# Nanobody substitutions against a MalT-like TPR domain protein

The nanobody covers a largely helical surface of the MalT-like TPR region domain-containing protein from Hungatella hathewayi. Hydrophobic and aromatic side chains form a patch there, bordered by polar and acidic residues.

Target sequence: MSLSNRLIQQYQNSMTTNHSVFREVLKMTEECLTLAEHEFEKKGAVYMSLGNLYVTVEDWKKALEYFKLAKKQFTISNSRYLESAEMAIGIYENY

Starting nanobody: DVQLVESGGGLVQPGGSLRLSCAASESILGFLWEAWYRQGPGEQRELVAVIVPRRPPKYADSVKGRFTISRDNAKNMVYLLMSNLRPEDTAVYYCNRGAFIPWGQGTQVTVSS

A model of the two together, with the target as the first chain:
Amino acid sequence: MSLSNRLIQQYQNSMTTNHSVFREVLKMTEECLTLAEHEFEKKGAVYMSLGNLYVTVEDWKKALEYFKLAKKQFTISNSRYLESAEMAIGIYENY
Amino acid sequence: DVQLVESGGGLVQPGGSLRLSCAASESILGFLWEAWYRQGPGEQRELVAVIVPRRPPKYADSVKGRFTISRDNAKNMVYLLMSNLRPEDTAVYYCNRGAFIPWGQGTQVTVSS
């Protein structure tokens, strides 16, 4: 999991200028979601990464949808990361 | 883990100015936002100012026209320039620079005659 998250961050950093890289990173991130299906906190973290990816391409509606999904997973798991999802929602709901 | 350190607070008279600084212990990869929050006594932490990628800054209505958020990428710094300060601006100010980064200690701003 820690290595997987670092790989996602590396791809997110490379995404700032290239849509074909965005699609590849998106596909990899969605595969991580399938692997995290039964672990609410991990699933929430993958949703946060998906939200971040859509912020990179200025798709605010999709980004917000994923941040809300992350909040749901973090609520279910009583995760210390719930506040991060709430902050993301509060920031991006006005775009 | 990235650690955030806020500085530049202090005691100032109404109408005064302060510049807050936010340093990070290392470069932040893939930032989602750079923001300032504040928390007054007995209050919840509230968003004051925020920068998101490729968009102009946004501000809480209570500080619009008086506060300016900015960033210096070369120094990895975020600033909050506060002008025309009022007693209701008294709070501990915190920066936040993306998901999963812990809150720093904050910096106290006190506006009093």

Numbering runs sequentially along each chain, without an antibody scheme. All structures and binding effects here are model predictions, and experiments might show something different.

At the start, the binder's Trp33, Tyr37, Val50 and Trp103 cover the target's Met87, Ala88 and Ile91, while CDR2 reaches target Glu58, Trp60 and Tyr95. Each step is made from and compared with the reference, the best design so far. Its substitutions carry forward only if it becomes the new reference.

## Step 1: G30N, W33S, F100Q

With G30N, W33S and F100Q, predicted binding is weaker. The binder's Trp33 covers target Met87, Ala88 and Ile91, but serine reaches only Ile91. Phe100 lies against target Met48, Phe74, Tyr81 and Ser84, of which glutamine keeps only Met48. Asn30 finds no lasting partner, and the pose shifts. Trading aromatic rings for smaller polar groups probably costs hydrophobic burial.

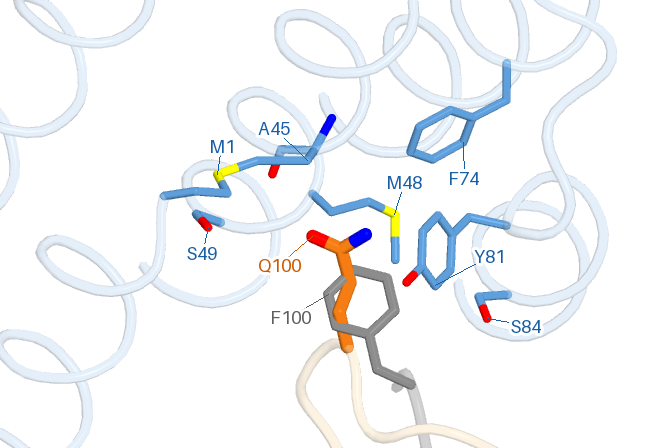
F100Q near target Met48, Phe74 and Tyr81, with the old side chain gray, the new one orange and target residues blue. Dashes in these pictures mark polar contacts in a single prediction; the text goes by what most predictions agree on, which may be fewer bonds.

## Step 2: G30F, L32H, F100H

The modelled interface deteriorates under G30F, L32H and F100H. CDR1 gains contacts: Phe30 rests on target Ile8, Gln9, Gln12 and Asn52, and His32 adds a hydrogen bond to Asn52. In CDR3, His100 keeps target Tyr81 but loses Met48 and Phe74. Burying polar histidines may cost more than the gains return.

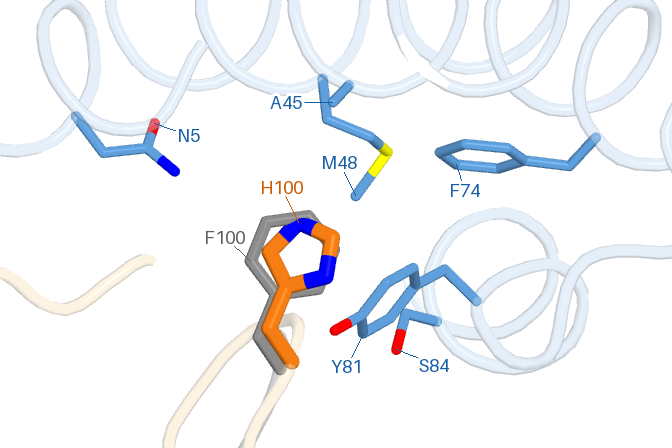
F100H beside target Met48, Phe74 and Tyr81.

## Step 3: G30T, R54V, K58I

G30T, R54V and K58I make predicted binding much weaker, and no reliable pose emerges. In the reference, binder Arg54 bonds to the target's Thr56 backbone and pairs with Glu58, while binder Lys58 bonds to the target's Asn94 backbone. Valine and isoleucine side chains can make none of these bonds, a likely cause.

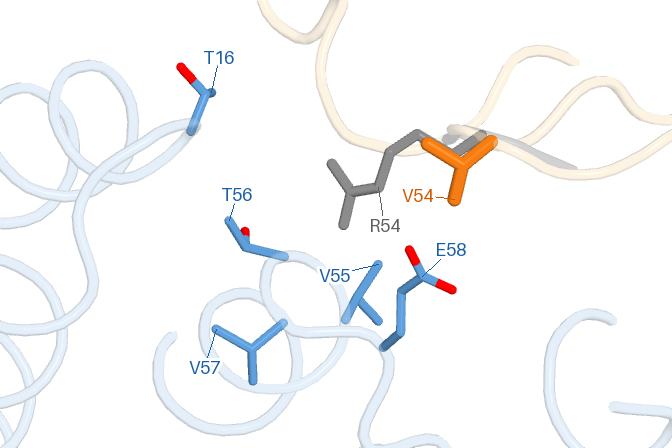
R54V laid onto the reference pose, near target Thr56 and Glu58.

## Step 4: W33M, K58M

Combining W33M with K58M, the modelled interface deteriorates sharply, leaving the placement uncertain. Methionine offers neither Trp33's flat face against target Met87 and Ile91 nor Lys58's amine for the target's Asn94 backbone. Either loss could be responsible.

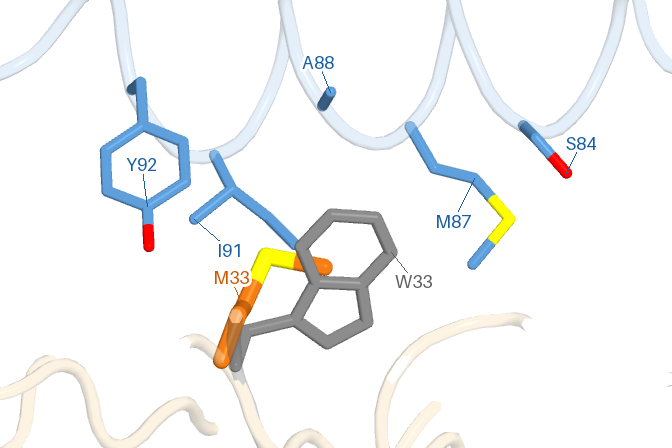
W33M laid onto the reference pose, facing target Met87, Ala88 and Ile91.

## Step 5: L29I, V52L, R55N

After L29I, V52L and R55N, predicted binding is weaker. Binder position 29 still only grazes target Asn13. In CDR2, Leu52 gains target Trp60 as Asn55 loses it. Farther away, binder Phe100 loses target Phe74 and its backbone bond to Ser84, so the CDR2 changes may disturb the wider fit.

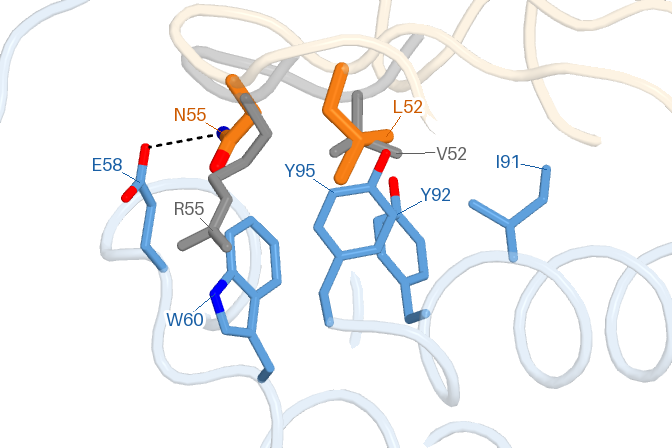
V52L and R55N among target Trp60, Tyr92 and Tyr95.

## Step 6: L29R, P56S

L29R and P56S leave predicted binding essentially unchanged, and the reference stays. Binder Arg29 picks up contact and a backbone hydrogen bond with target Gln9, while position 56 stays clear of the target. The new contact at the rim appears to add little.

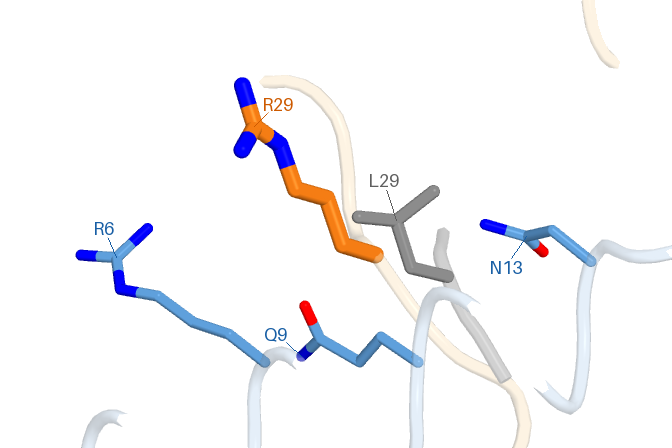
L29R near target Arg6, Gln9 and Asn13.

## Step 7: L32I, R55N, A99G

With L32I, R55N and A99G, the modelled interface improves, and this becomes the reference. Binder Ile32 keeps target Asn52 and trades a backbone bond to Tyr92 for packing against Val55 and Tyr92. Asn55 hydrogen-bonds to target Glu58. Gly99 forms a backbone bond to target Ser84, perhaps because losing the methyl lets CDR3 approach.

The gain comes although binder Trp33 loses target Ala88 and Phe100 loses Met48 and Phe74. No single substitution can take the credit.

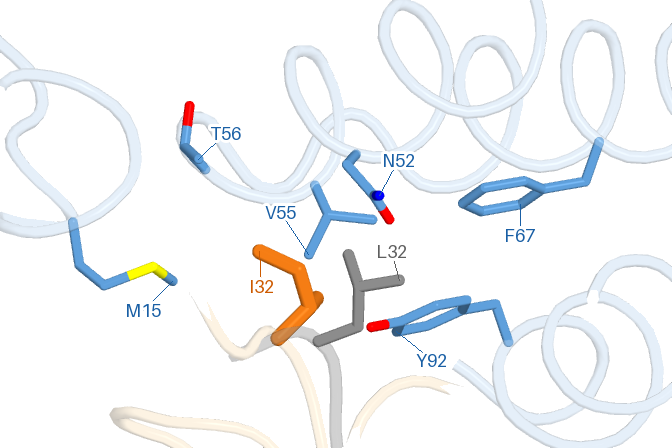
L32I among target Asn52, Val55 and Tyr92.

## Step 8: I32S, R54I

Predicted binding is weaker with I32S and R54I. Binder Ser32 only brushes target Asn52 and Tyr92 and leaves Val55. Arg54 is already loosely engaged in this reference, as is its replacement, so lost packing at position 32 is the likelier cause. Contacts gained by binder Phe31, Trp33 and Pro53 do not compensate.

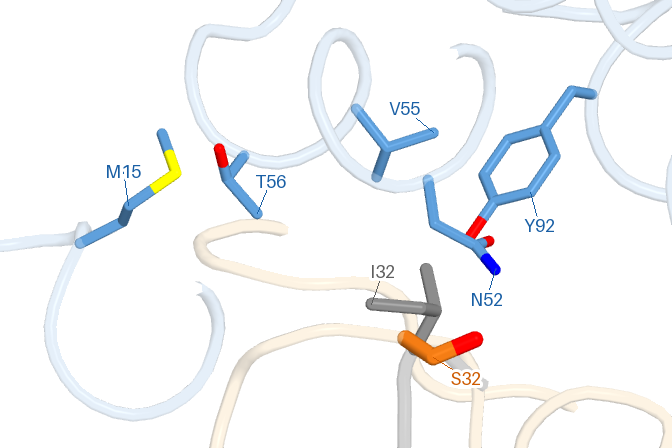
I32S beside target Asn52, Val55 and Tyr92.

## Step 9: V52M, G99R

V52M and G99R cause the modelled interface to deteriorate severely, with no dependable docking. In the reference, binder Val52 nestles among target Trp60, Tyr92 and Tyr95, and Gly99 bonds to target Ser84. Longer side chains may crowd either site.

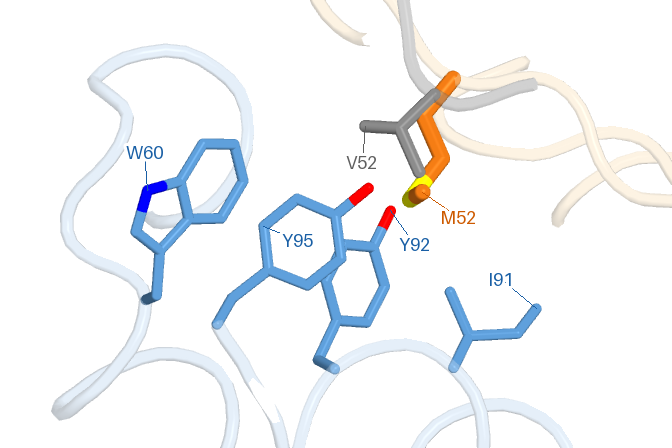
V52M among target Trp60, Tyr92 and Tyr95.

## Step 10: R54G, K58R, I101G

For R54G, K58R and I101G, predicted binding is far weaker and the pose is unresolved. Binder Arg54 and Ile101 touch the target only lightly, but glycines may loosen their loops. Arginine keeps Lys58's charge, yet may not reproduce its bond to the target's Asn94 backbone.

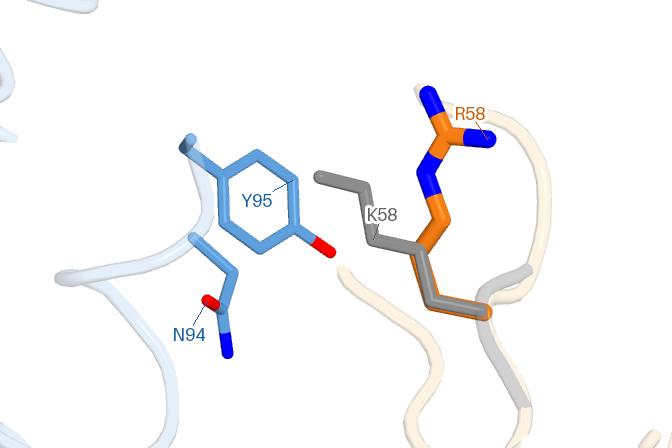
K58R laid onto the reference pose, beside target Asn94 and Tyr95.

## Step 11: W33V, N55R, G99A

The modelled interface deteriorates greatly with W33V, N55R and G99A, and the nanobody has no clear placement. The last two restore starting residues that allowed docking, which casts suspicion on Val33. It is probably too small to replace tryptophan against target Met87, Ile91 and Tyr92.

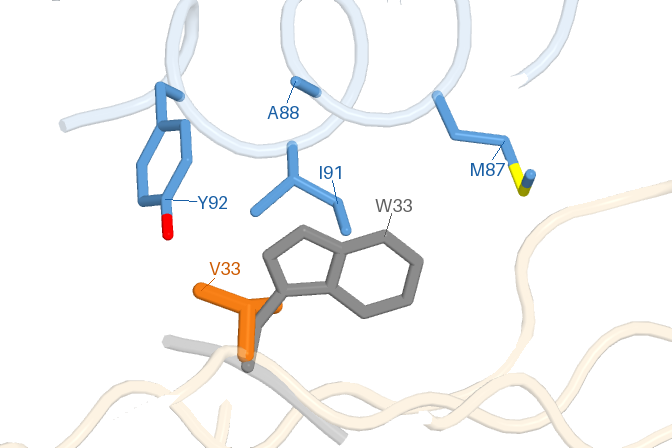
W33V laid onto the reference pose, facing target Met87, Ile91 and Tyr92.

## Step 12: W33F, G98N

W33F and G98N give stronger predicted binding and a new reference. Binder Phe33 holds target Ile91 and gains Ala88, giving up Met87 and Tyr92. Asn98 has no persistent partner. Elsewhere, binder Ile32 regains the backbone bond to target Tyr92, Pro53 meets Val55, and Arg54 settles against Glu58 as Asn55 loses its bond there. A smaller aromatic ring may seat the loops better, though Asn98 could also reshape CDR3.

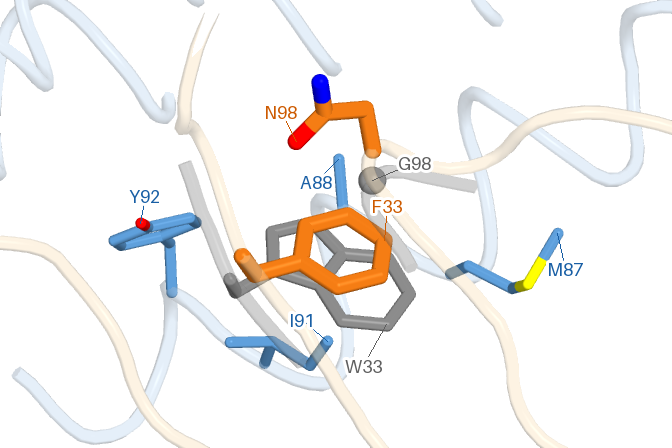
W33F and G98N with target Met87, Ala88, Ile91 and Tyr92.

## Step 13: P53I, N55D, N96D

With P53I, N55D and N96D, predicted binding is much weaker and no trustworthy pose remains. Binder Asp55 would put negative charge near target Glu58, and Asp96 would put it against hydrophobic Met87. Both are plausible penalties, as is losing Pro53's rigidity beside target Val55.

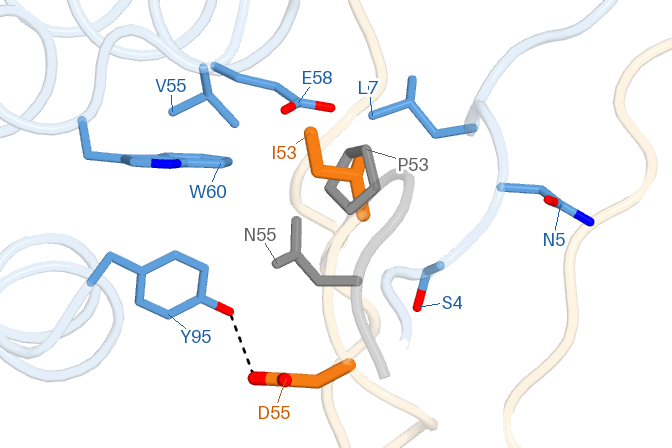
P53I and N55D near target Val55, Glu58 and Tyr95.

## Step 14: F31L, V50R, G99V

Under F31L, V50R and G99V, the modelled interface deteriorates badly and the docking is uncertain. Binder Val50 rests on target Ile91, probably a poor place for a long charged group. Val99 may obstruct the approach to target Ser84. Phe31 bonds to target Gln12 through the backbone, so leucine's effect is unclear.

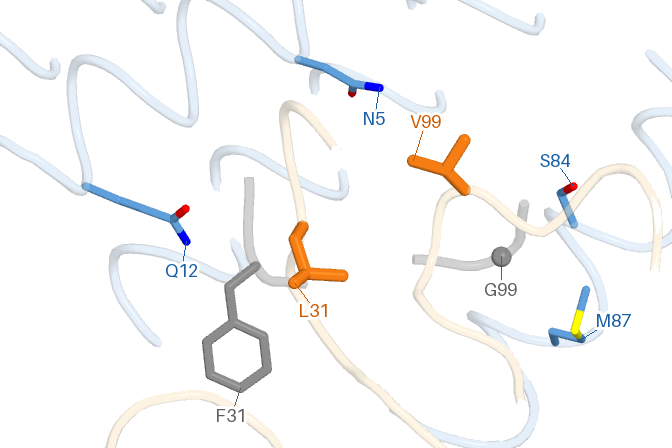
G99V and F31L laid onto the reference pose, with target Gln12, Ser84 and Met87.

## Step 15: I32D, R54Y, I101F

I32D, R54Y and I101F yield far weaker predicted binding, without a settled pose. Binder Asp32 brings charge to a site beside target Asn52 and Val55, and Tyr54 cannot keep arginine's salt bridge to target Glu58. Either could hurt, as could Phe101's bulk against target Arg80 and Tyr81.

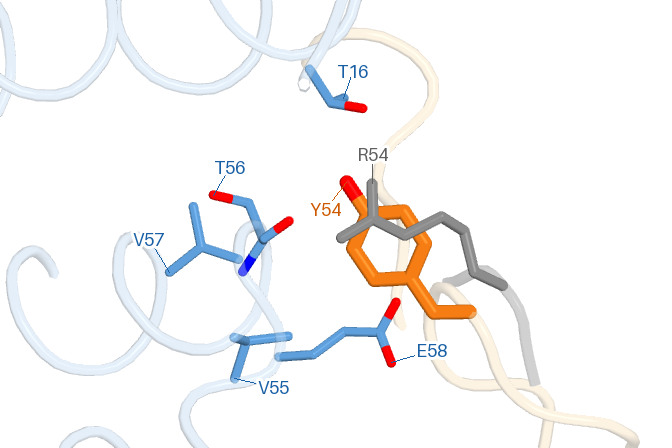
R54Y laid onto the reference pose, near target Thr56 and Glu58.

## Step 16: L29E, N55R, I101P

The modelled interface improves with L29E, N55R and I101P, making this the reference. Binder Arg55 exchanges target Tyr95 for Trp60 and takes over the Glu58 salt bridge from Arg54. Pro101 keeps target Arg80 and Tyr81 and may stiffen CDR3. Glu29 retains target Asn5 but drops Arg6 and Gln9.

CDR1 also resettles: Phe31 gains a backbone bond to target Asn52, Ile32 moves from Val55 to Phe67, and Phe33 reaches Met87. N55R also appears in step 11, so its value cannot be judged apart from its companions.

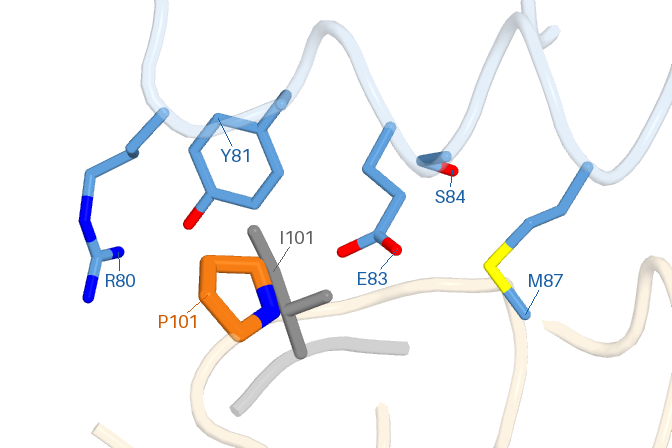
I101P beside target Arg80, Tyr81 and Glu83.

## Step 17: E29P, I32L, G99A

After E29P, I32L and G99A, predicted binding is much weaker. Local contacts do not explain this: binder Leu32 keeps isoleucine's partners, and Ala99 gains a backbone bond to target Ser84. However, Pro29 leaves target Asn5, Phe31 loses its bond to Asn52, Pro53 leaves Gln12, and Arg54 loses the Tyr11 backbone. Proline may distort CDR1.

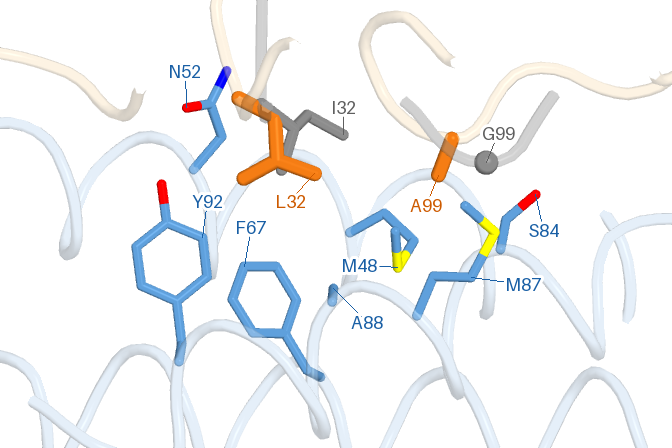
I32L and G99A with target Asn52, Phe67, Ser84 and Tyr92.

## Step 18: E29G, I32E, P101M

With E29G, I32E and P101M, the modelled interface deteriorates markedly and the pose moves. Binder Gly29 loses target Asn5, Glu32 loses Phe67, and Met101 swaps Arg80 and Tyr81 for Glu83. Binder Phe33 also slips off target Met87 and Ala88, and Phe31 loses its Asn52 bond. The lost packing apparently outweighs the restored bonds from binder Arg54 to target Glu58 and from Gly99 to Ser84.

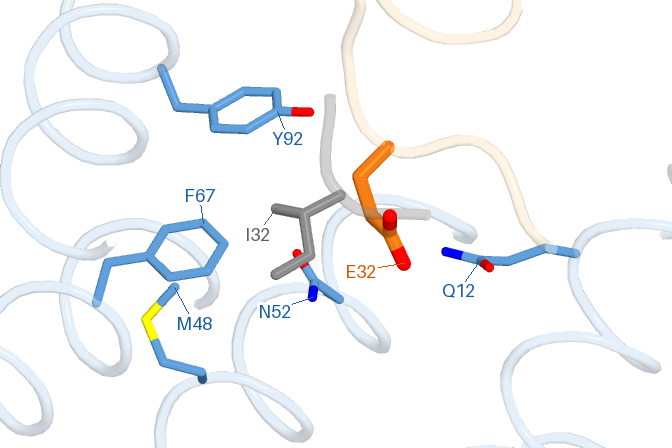
I32E among target Asn52, Phe67 and Tyr92.

## Step 19: E29V, I32L, K58V

E29V, I32L and K58V make predicted binding far weaker, with no credible placement. Leu32 still allows a pose in step 17, so suspicion falls more on binder Val58, which cannot supply lysine's bond to the target's Asn94 backbone. A contribution from Val29 remains possible.

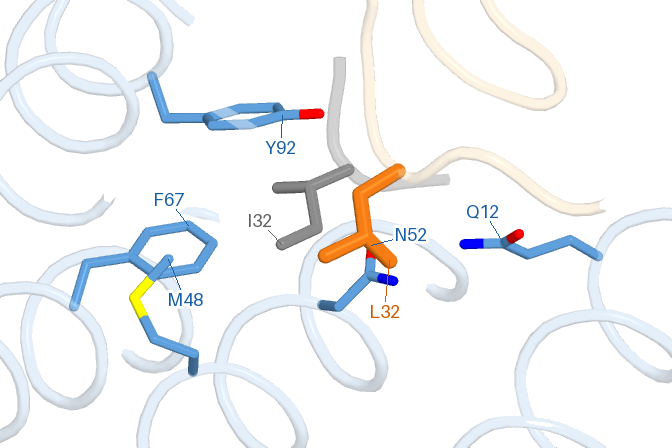
I32L laid onto the reference pose, near target Asn52, Phe67 and Tyr92.

## The resulting design

The best design is that of step 16, with a confidently modelled interface and far stronger predicted binding than the start. It carries L29E, L32I, W33F, G98N, A99G and I101P, with position 55 back to arginine.

Final nanobody: DVQLVESGGGLVQPGGSLRLSCAASESIEGFIFEAWYRQGPGEQRELVAVIVPRRPPKYADSVKGRFTISRDNAKNMVYLLMSNLRPEDTAVYYCNRNGFPPWGQGTQVTVSS

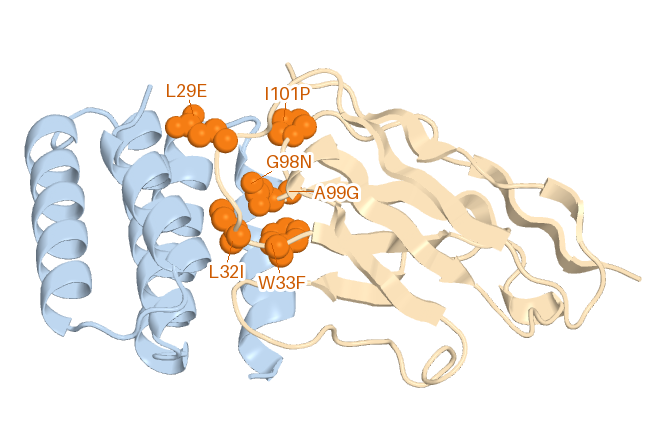
The whole final complex, with the target pale blue, the binder pale orange and side chains that differ from the start as orange spheres.

## What the target wants

Because substitutions come in groups, these preferences are inferences. The predictions favor hydrophobic cover for target Met87, Ala88 and Ile91: an aromatic ring at binder position 33, with Phe in the best design, supported by Tyr37, Val50 and Trp103. They also favor Ile32 against target Asn52 and Phe67, and a compact Val52 against Tyr92 and Tyr95.

Around this core, the predictions favor basic residues in CDR2. Binder Arg55 pairs with target Glu58, Arg54 bonds to the backbone of target Tyr11, Gln12 and Thr16, and Lys58 bonds to that of Asn94. Every variant replacing Lys58 loses its pose, even with arginine. In CDR3, the favored arrangement is Asn98 with a backbone bond to target Ser84, glycine at 99, and Phe100 and Pro101 against target Tyr81.

The predictions argue against non-aromatic residues at binder position 33, polar ones at 32 or 100, bulk at 99, charge facing the hydrophobic patch, and acids near target Glu58.